Student: The target is the Pseudomonas pilus assembly protein PilZ: MSATSVNSPAQLDYGLDTPTGRITRSAECRIGLEQVENDPFCFAIRVPAPLPEDLEQARTLVLRVEGRRLQGTVRHSERLEDDSLRLVVEPD

The starting antibody Fv, numbered sequentially along each chain, is: VH: QVQLVQSGAEVKKPGSSVKVSCKASGGTFSDFIIHWVRQAPGQGLEYLGYIFLFFDSDNYNEKFKGRVTITADKSTSTAYMELSSLRSEDTAVYYCARNLSPSLPHVLYYWGQGTMVTVSS VL: DVVMTQSPLSLPVTLGQPASISCRSSQSLVGASGKSNLYWFQQRPGQSPRRLIYKASNRDSGVPDRFSGSGSGTDFTLKISRVEAEDVGVYYCMQATKVLITFGQGTKLEIK

Tutor: All structures and binding changes here are computational predictions, not observations.

Student: The first variant combines heavy-chain N99H and P102Y with light-chain K98Q. N99 has no consistent contact, P102 grazes target R68, and K98 grazes target F41. Would the predicted complex be more or less stable?

Tutor: Far more stable, so this becomes the template, the design that further mutations build on. Heavy-chain H99 packs against target F41 and Y102 against target R68 and L70, while light-chain Q98 still only grazes F41. The two rings plausibly cover more nonpolar surface, though no single mutation can take the credit.

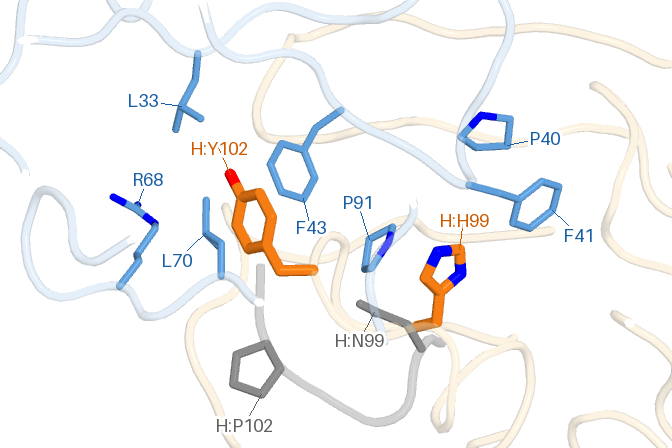
Heavy-chain P102Y and N99H near target F41, F43, R68 and L70, with the old binder overlaid on the new pose, old side chains gray, new ones orange and target residues blue. Here and below, any dashes link polar atoms that lie close in one sampled model; the text follows the consensus of the predictions, so the two can differ.

Student: Heavy-chain F55 lies against target L33, E34 and Q35. With F55K, is the binder predicted to become less sticky?

Tutor: Yes, much less sticky. Lysine only brushes Q35. Despite some new packing elsewhere, heavy-chain F54 leaves target L33, heavy-chain H99 leaves target F41, and light-chain N37 loses its hydrogen bond to target E90. A flexible, charged side chain seems a poor substitute for a broad ring on this patch.

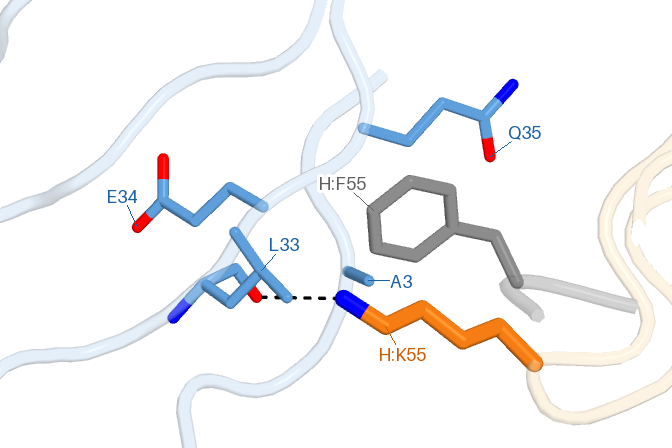
Heavy-chain F55K beside target A3, L33, E34 and Q35.

Student: Next come heavy-chain F55R and S103R with light-chain K55N. F55 covers that same patch, S103 skims target P91, and K55 skims target E90 and P91. Is this a predicted gain or loss for binding?

Tutor: Seemingly a large loss. The variant cannot be placed reliably on the target, so its contacts are unknown. Losing heavy-chain F55 is a reasonable suspect, given the lysine result, but the other mutations may contribute.

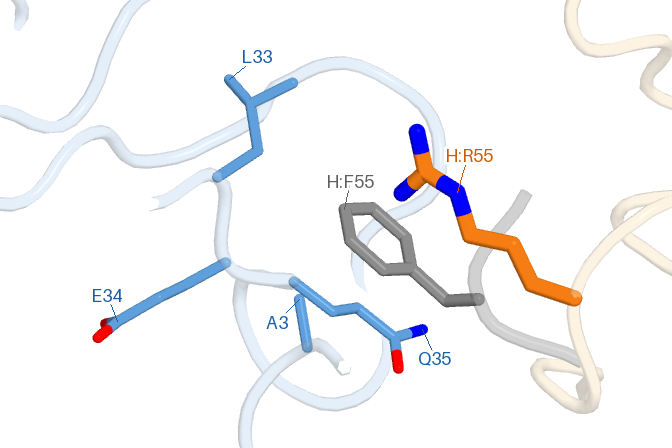
Heavy-chain F55R, overlaid on the template's pose, near target L33, E34 and Q35.

Student: Heavy-chain Y102 rests on target R68 and L70. Does Y102D retain less predicted affinity than the template?

Tutor: Yes, far less. Aspartate makes only glancing contact with target R69 and L70. An acid might look attractive near arginines, but no salt bridge appears, suggesting that the tyrosine's packing surface is what counts.

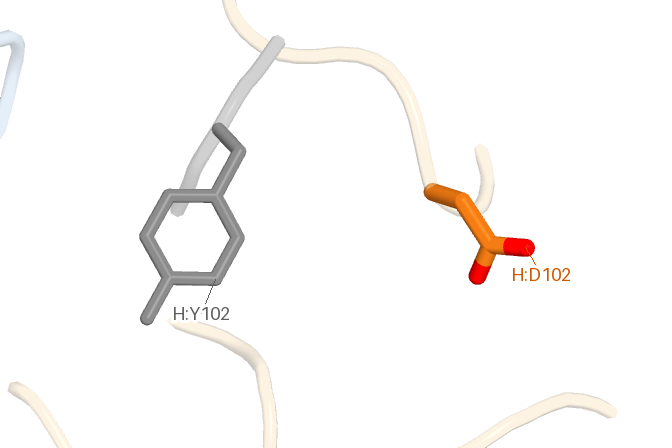
Heavy-chain Y102D, with the old binder overlaid on the new pose.

Student: Heavy-chain L104 just reaches target D92. After L104K, is the binder expected to attach better?

Tutor: No, less well. Lysine finds no lasting contact, even with that acidic residue. With so little contact to lose, the structures don't really explain the drop.

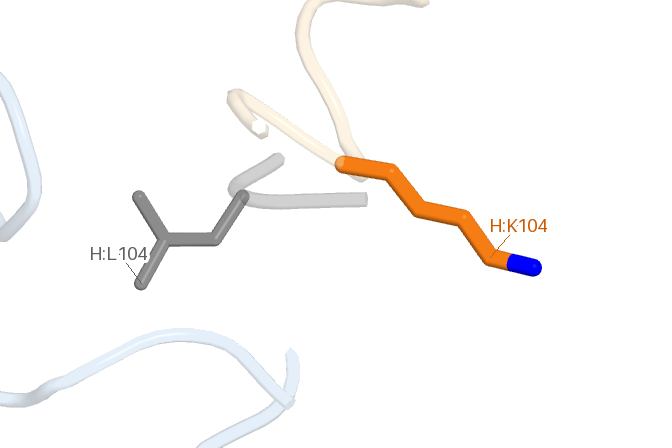
Heavy-chain L104K, with the old binder superimposed on the new pose.

Student: Light-chain A32 nestles against target T73, R75 and E90, and its backbone hydrogen-bonds to E90. With A32N, would the modelled complex be more or less stable?

Tutor: Much less stable. Asparagine keeps the backbone bond and the R75 contact but stops packing against T73 and E90, and heavy-chain H99 comes off target F41. Perhaps the polar amide sheds water without gaining a hydrogen bond in return.

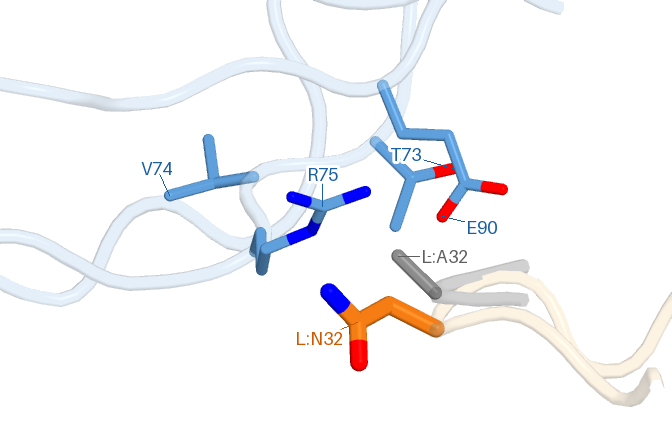
Light-chain A32N beside target T73, V74, R75 and E90.

Student: Heavy-chain V107 touches target F41. Does V107W make the binder less sticky in the prediction?

Tutor: Yes, far less sticky. Tryptophan reaches both P40 and F41 on the target, but heavy-chain H99 loses its hold on F41. The bulky ring may crowd its neighbours, so touching more residues need not mean fitting better.

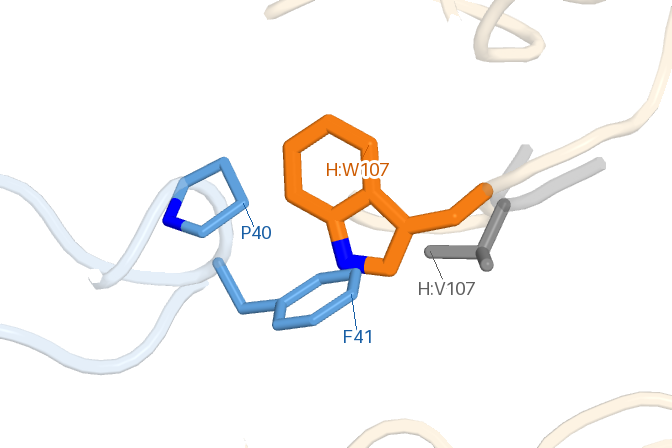
Heavy-chain V107W beside target P40 and F41.

Student: Now take heavy-chain L104R with light-chain G31H and Q98I. The old residues lightly touch target D92, E90 and F41, respectively. Is that a gain or a loss for computed binding?

Tutor: Seemingly a large loss. No dependable bound arrangement emerges, so contacts cannot explain it, and the three effects cannot be separated.

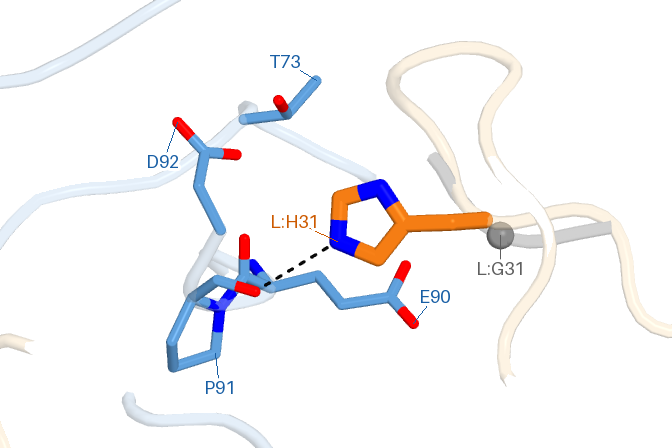
Light-chain G31H near target T73, E90, P91 and D92.

Student: Another variant joins heavy-chain F55M and S101R with light-chain I101L. F55 covers target L33 through Q35, S101 grazes target P91, and I101 sits against target F41. Does it retain less predicted affinity?

Tutor: Yes, far less, and its placement is too uncertain to describe contacts. Methionine and leucine stay hydrophobic but change shape, while arginine adds bulk and charge. Any of these could be responsible.

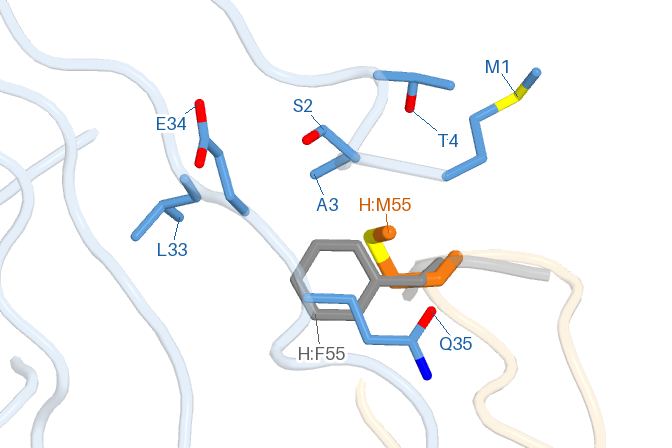
Heavy-chain F55M, overlaid on the template's pose, near target M1 through T4 and L33 through Q35.

Student: Back to heavy-chain Y102, on target R68 and L70. After Y102V, is the binder predicted to attach better?

Tutor: No, less well. Valine scarcely reaches L70, and heavy-chain H99 loses target F41, although heavy-chain S103 gains a hydrogen bond to the backbone of target R69. Being hydrophobic is apparently not enough here without the ring's reach and breadth.

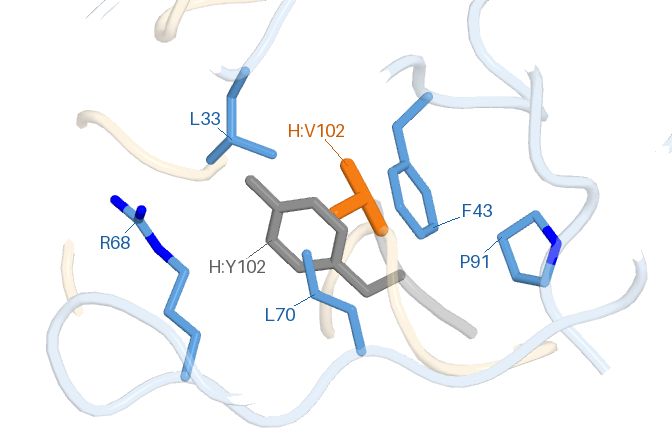
Heavy-chain Y102V near target F43, R68 and L70.

Student: Light-chain L100 makes no regular contact with the target. If L100P goes in, would the computed complex be more or less stable?

Tutor: More stable, and the mutation joins the template. Proline has no regular contact either, but its neighbour, light-chain V99, now packs against target P40 and F41. Proline restricts the backbone, so it may hold this CDR-L3 loop in a shape that presents V99 better.

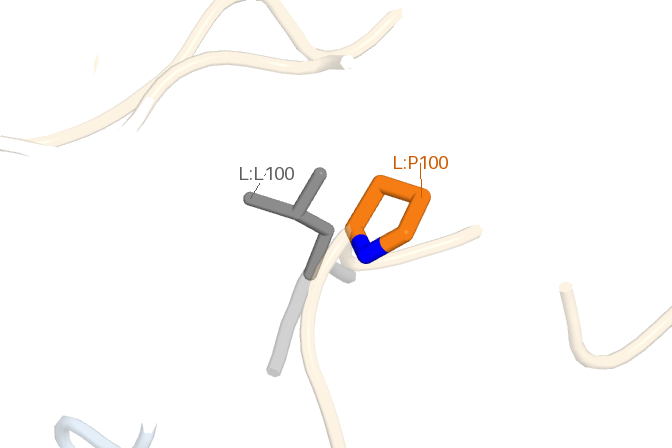
A close view of light-chain L100P.

Student: In this template, heavy-chain Y102 contacts target F43, R68 and L70, heavy-chain L104 contacts target F41, E90 and P91, and heavy-chain V107 contacts F41. With Y102P, L104I and V107I together, is the binder expected to be less sticky?

Tutor: Yes, less sticky. In the heavy chain, I107 keeps target F41, but P102 only brushes target L70 and I104 has no stable contact. Heavy-chain F52 also loses target P40, while F55 picks up target A3. Reduced packing by CDR-H3, the mutated loop, is the likely cause, though each mutation's share is unknown.

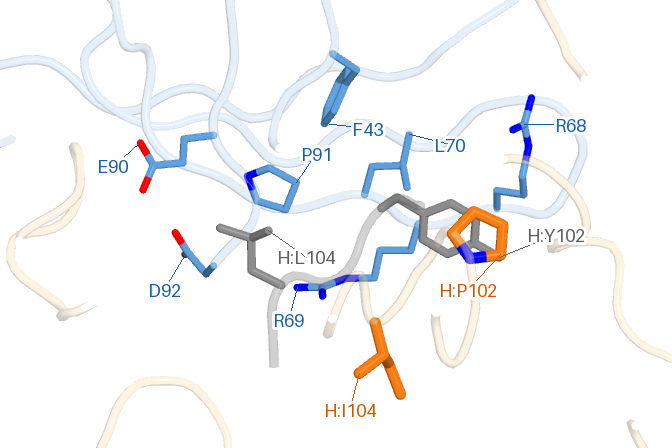
Heavy-chain Y102P and L104I near target F43, R68, L70, E90 and P91.

Student: What about heavy-chain F52E, F55P and Y102R? F52 rests on target P40, F55 on target L33 through Q35, and Y102 on target F43, R68 and L70. Is it a predicted gain or loss?

Tutor: Seemingly a large loss. Heavy-chain E52 meets target Q35, while P55 and R102 find no steady partners. Light-chain K55 gains a salt bridge to target E90 and a hydrogen bond to the P91 backbone, but several other heavy-chain contacts vanish. Those polar gains apparently cannot offset removing three aromatic rings.

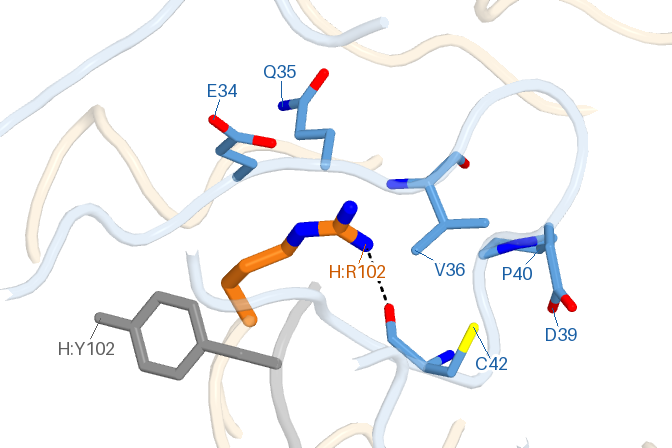
Heavy-chain Y102R, with the old binder overlaid on the new pose, near target E34, Q35, D39 and P40.

Student: Heavy-chain Y102E alone replaces the ring on target F43, R68 and L70. Does it retain less modelled affinity than the template?

Tutor: Yes, it retains less. Glutamate merely grazes target R69. Heavy-chain F52 loses target P40 and heavy-chain L104 loses target F41 and P91, though light-chain K55 gains a hydrogen bond to the P91 backbone. As with aspartate, negative charge seems unable to replace the ring's packing.

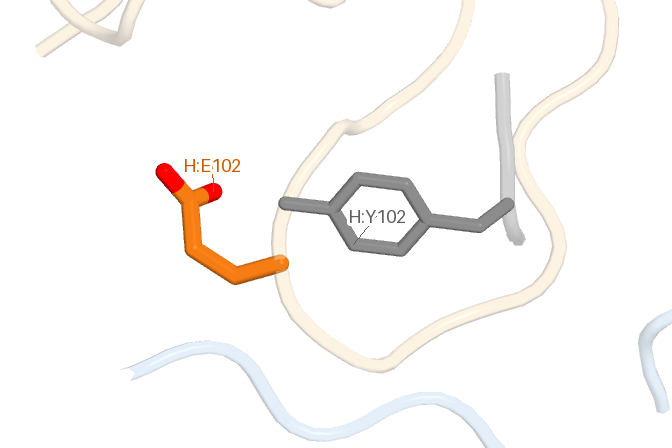
Heavy-chain Y102E, with the old binder overlaid on the new pose.

Student: Heavy-chain P105 sits against target D92. After P105A, is the binder predicted to attach better?

Tutor: Yes, it attaches better, and this becomes the template. Alanine hardly touches D92, so its own contacts don't explain the gain. Removing proline may let the loop settle differently: in the new template, heavy-chain L104 forms a backbone-to-backbone hydrogen bond with target D92.

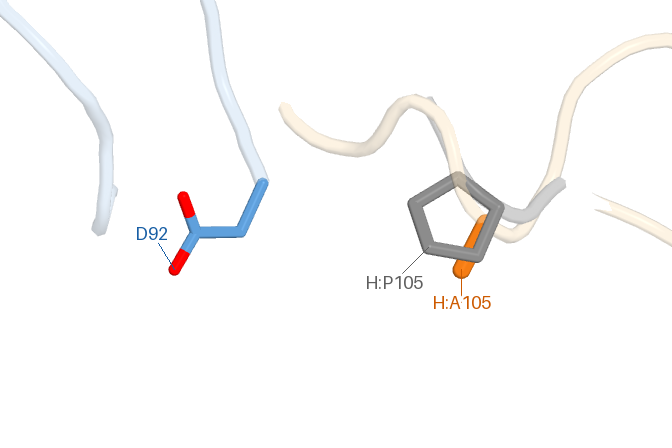
Heavy-chain P105A beside target D92.

Student: Light-chain A32 still contacts target T73, R75 and E90. With A32F, would the predicted complex be more or less stable?

Tutor: About equally stable, so the template keeps alanine. Phenylalanine packs against T73 and R75 and preserves the backbone hydrogen bond to E90. Since a large ring is tolerated, asparagine's trouble is more likely polarity than size.

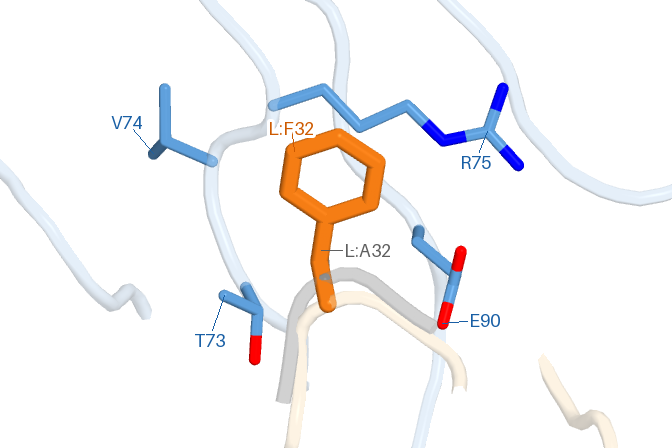
Light-chain A32F beside target T73, V74, R75 and E90.

Student: Light-chain A96 touches target F41. With A96M, is the binder expected to become less sticky?

Tutor: No, about equally sticky, and the template is unchanged. Methionine also rests on F41. Its flexible side chain seems to be accommodated without adding anything useful.

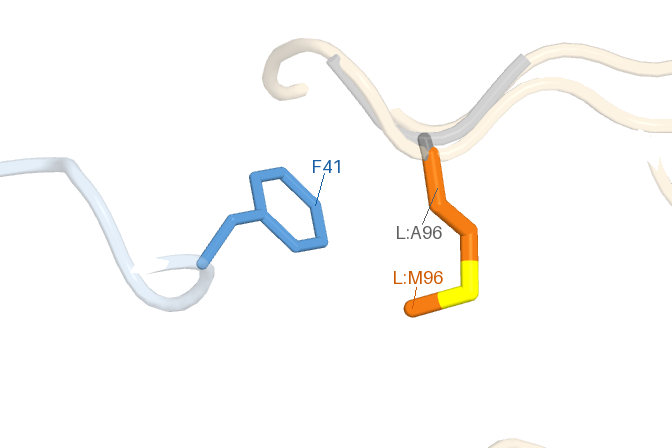
Light-chain A96M beside target F41.

Student: Consider heavy-chain F52R, F55I and L104R. F52 contacts target P40 and F43, F55 covers target L33 through Q35 and F43, and L104 contacts target F41 and E90 besides bonding to D92. Is this a gain or a loss for predicted binding?

Tutor: Seemingly a large loss. Heavy-chain R52 hydrogen-bonds to target Q35 and the D39 backbone, and heavy-chain I55 meets target T4 and Q35, but neither packs against F43. Heavy-chain R104 keeps target F41 and the D92 bond and adds a hydrogen bond to the F41 backbone, yet brings its positive charge close to target R75. Other contacts come and go. Lost aromatic packing and charge repulsion probably outweigh the new hydrogen bonds, though no mutation is isolated.

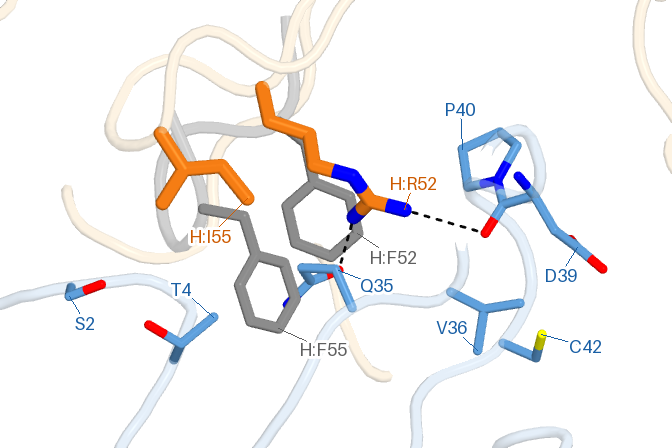
Heavy-chain F55I and F52R near target T4, Q35, D39 and P40.

Student: Which design comes out best overall?

Tutor: The one carrying heavy-chain N99H, P102Y and P105A with light-chain K98Q and L100P. It is predicted to bind far better than the start, with a confidently modelled interface. Its sequence is: VH: QVQLVQSGAEVKKPGSSVKVSCKASGGTFSDFIIHWVRQAPGQGLEYLGYIFLFFDSDNYNEKFKGRVTITADKSTSTAYMELSSLRSEDTAVYYCARHLSYSLAHVLYYWGQGTMVTVSS VL: DVVMTQSPLSLPVTLGQPASISCRSSQSLVGASGKSNLYWFQQRPGQSPRRLIYKASNRDSGVPDRFSGSGSGTDFTLKISRVEAEDVGVYYCMQATQVPITFGQGTKLEIK

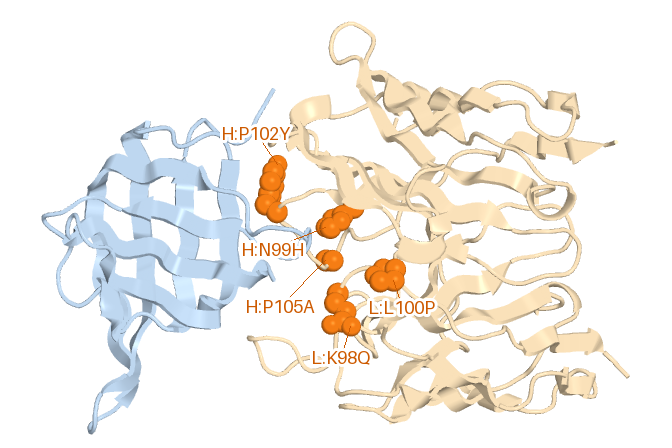
The whole final complex, with the target pale blue, the binder pale orange and side chains that differ from the start as orange spheres.

Student: So what does this target want from a binder?

Tutor: The predictions favor nonpolar and aromatic packing around target P40, F41 and F43. Heavy-chain I33, Y50 and F52 cover P40, while heavy-chain H99 and L104 and light-chain A96, V99 and I101 surround F41. The clearest preferences are for rings at heavy-chain 55, over target L33 through Q35, and heavy-chain 102, against target F43, R68 and L70.

Polar contacts complete the modelled interface: heavy-chain D31 forms a salt bridge with target R68, heavy-chain S57 and N59 hydrogen-bond to target Q35 and N38, and the light-chain A32 backbone bonds to target E90. The predictions also favor proline at light-chain 100 and alanine at heavy-chain 105, possibly for loop shape. Light-chain 32 accepts alanine or phenylalanine, and light-chain 96 alanine or methionine.

They disfavor charged side chains at heavy-chain 55, 102 and 104, even near an opposite charge, along with valine at heavy-chain 102, tryptophan at heavy-chain 107 and asparagine at light-chain 32.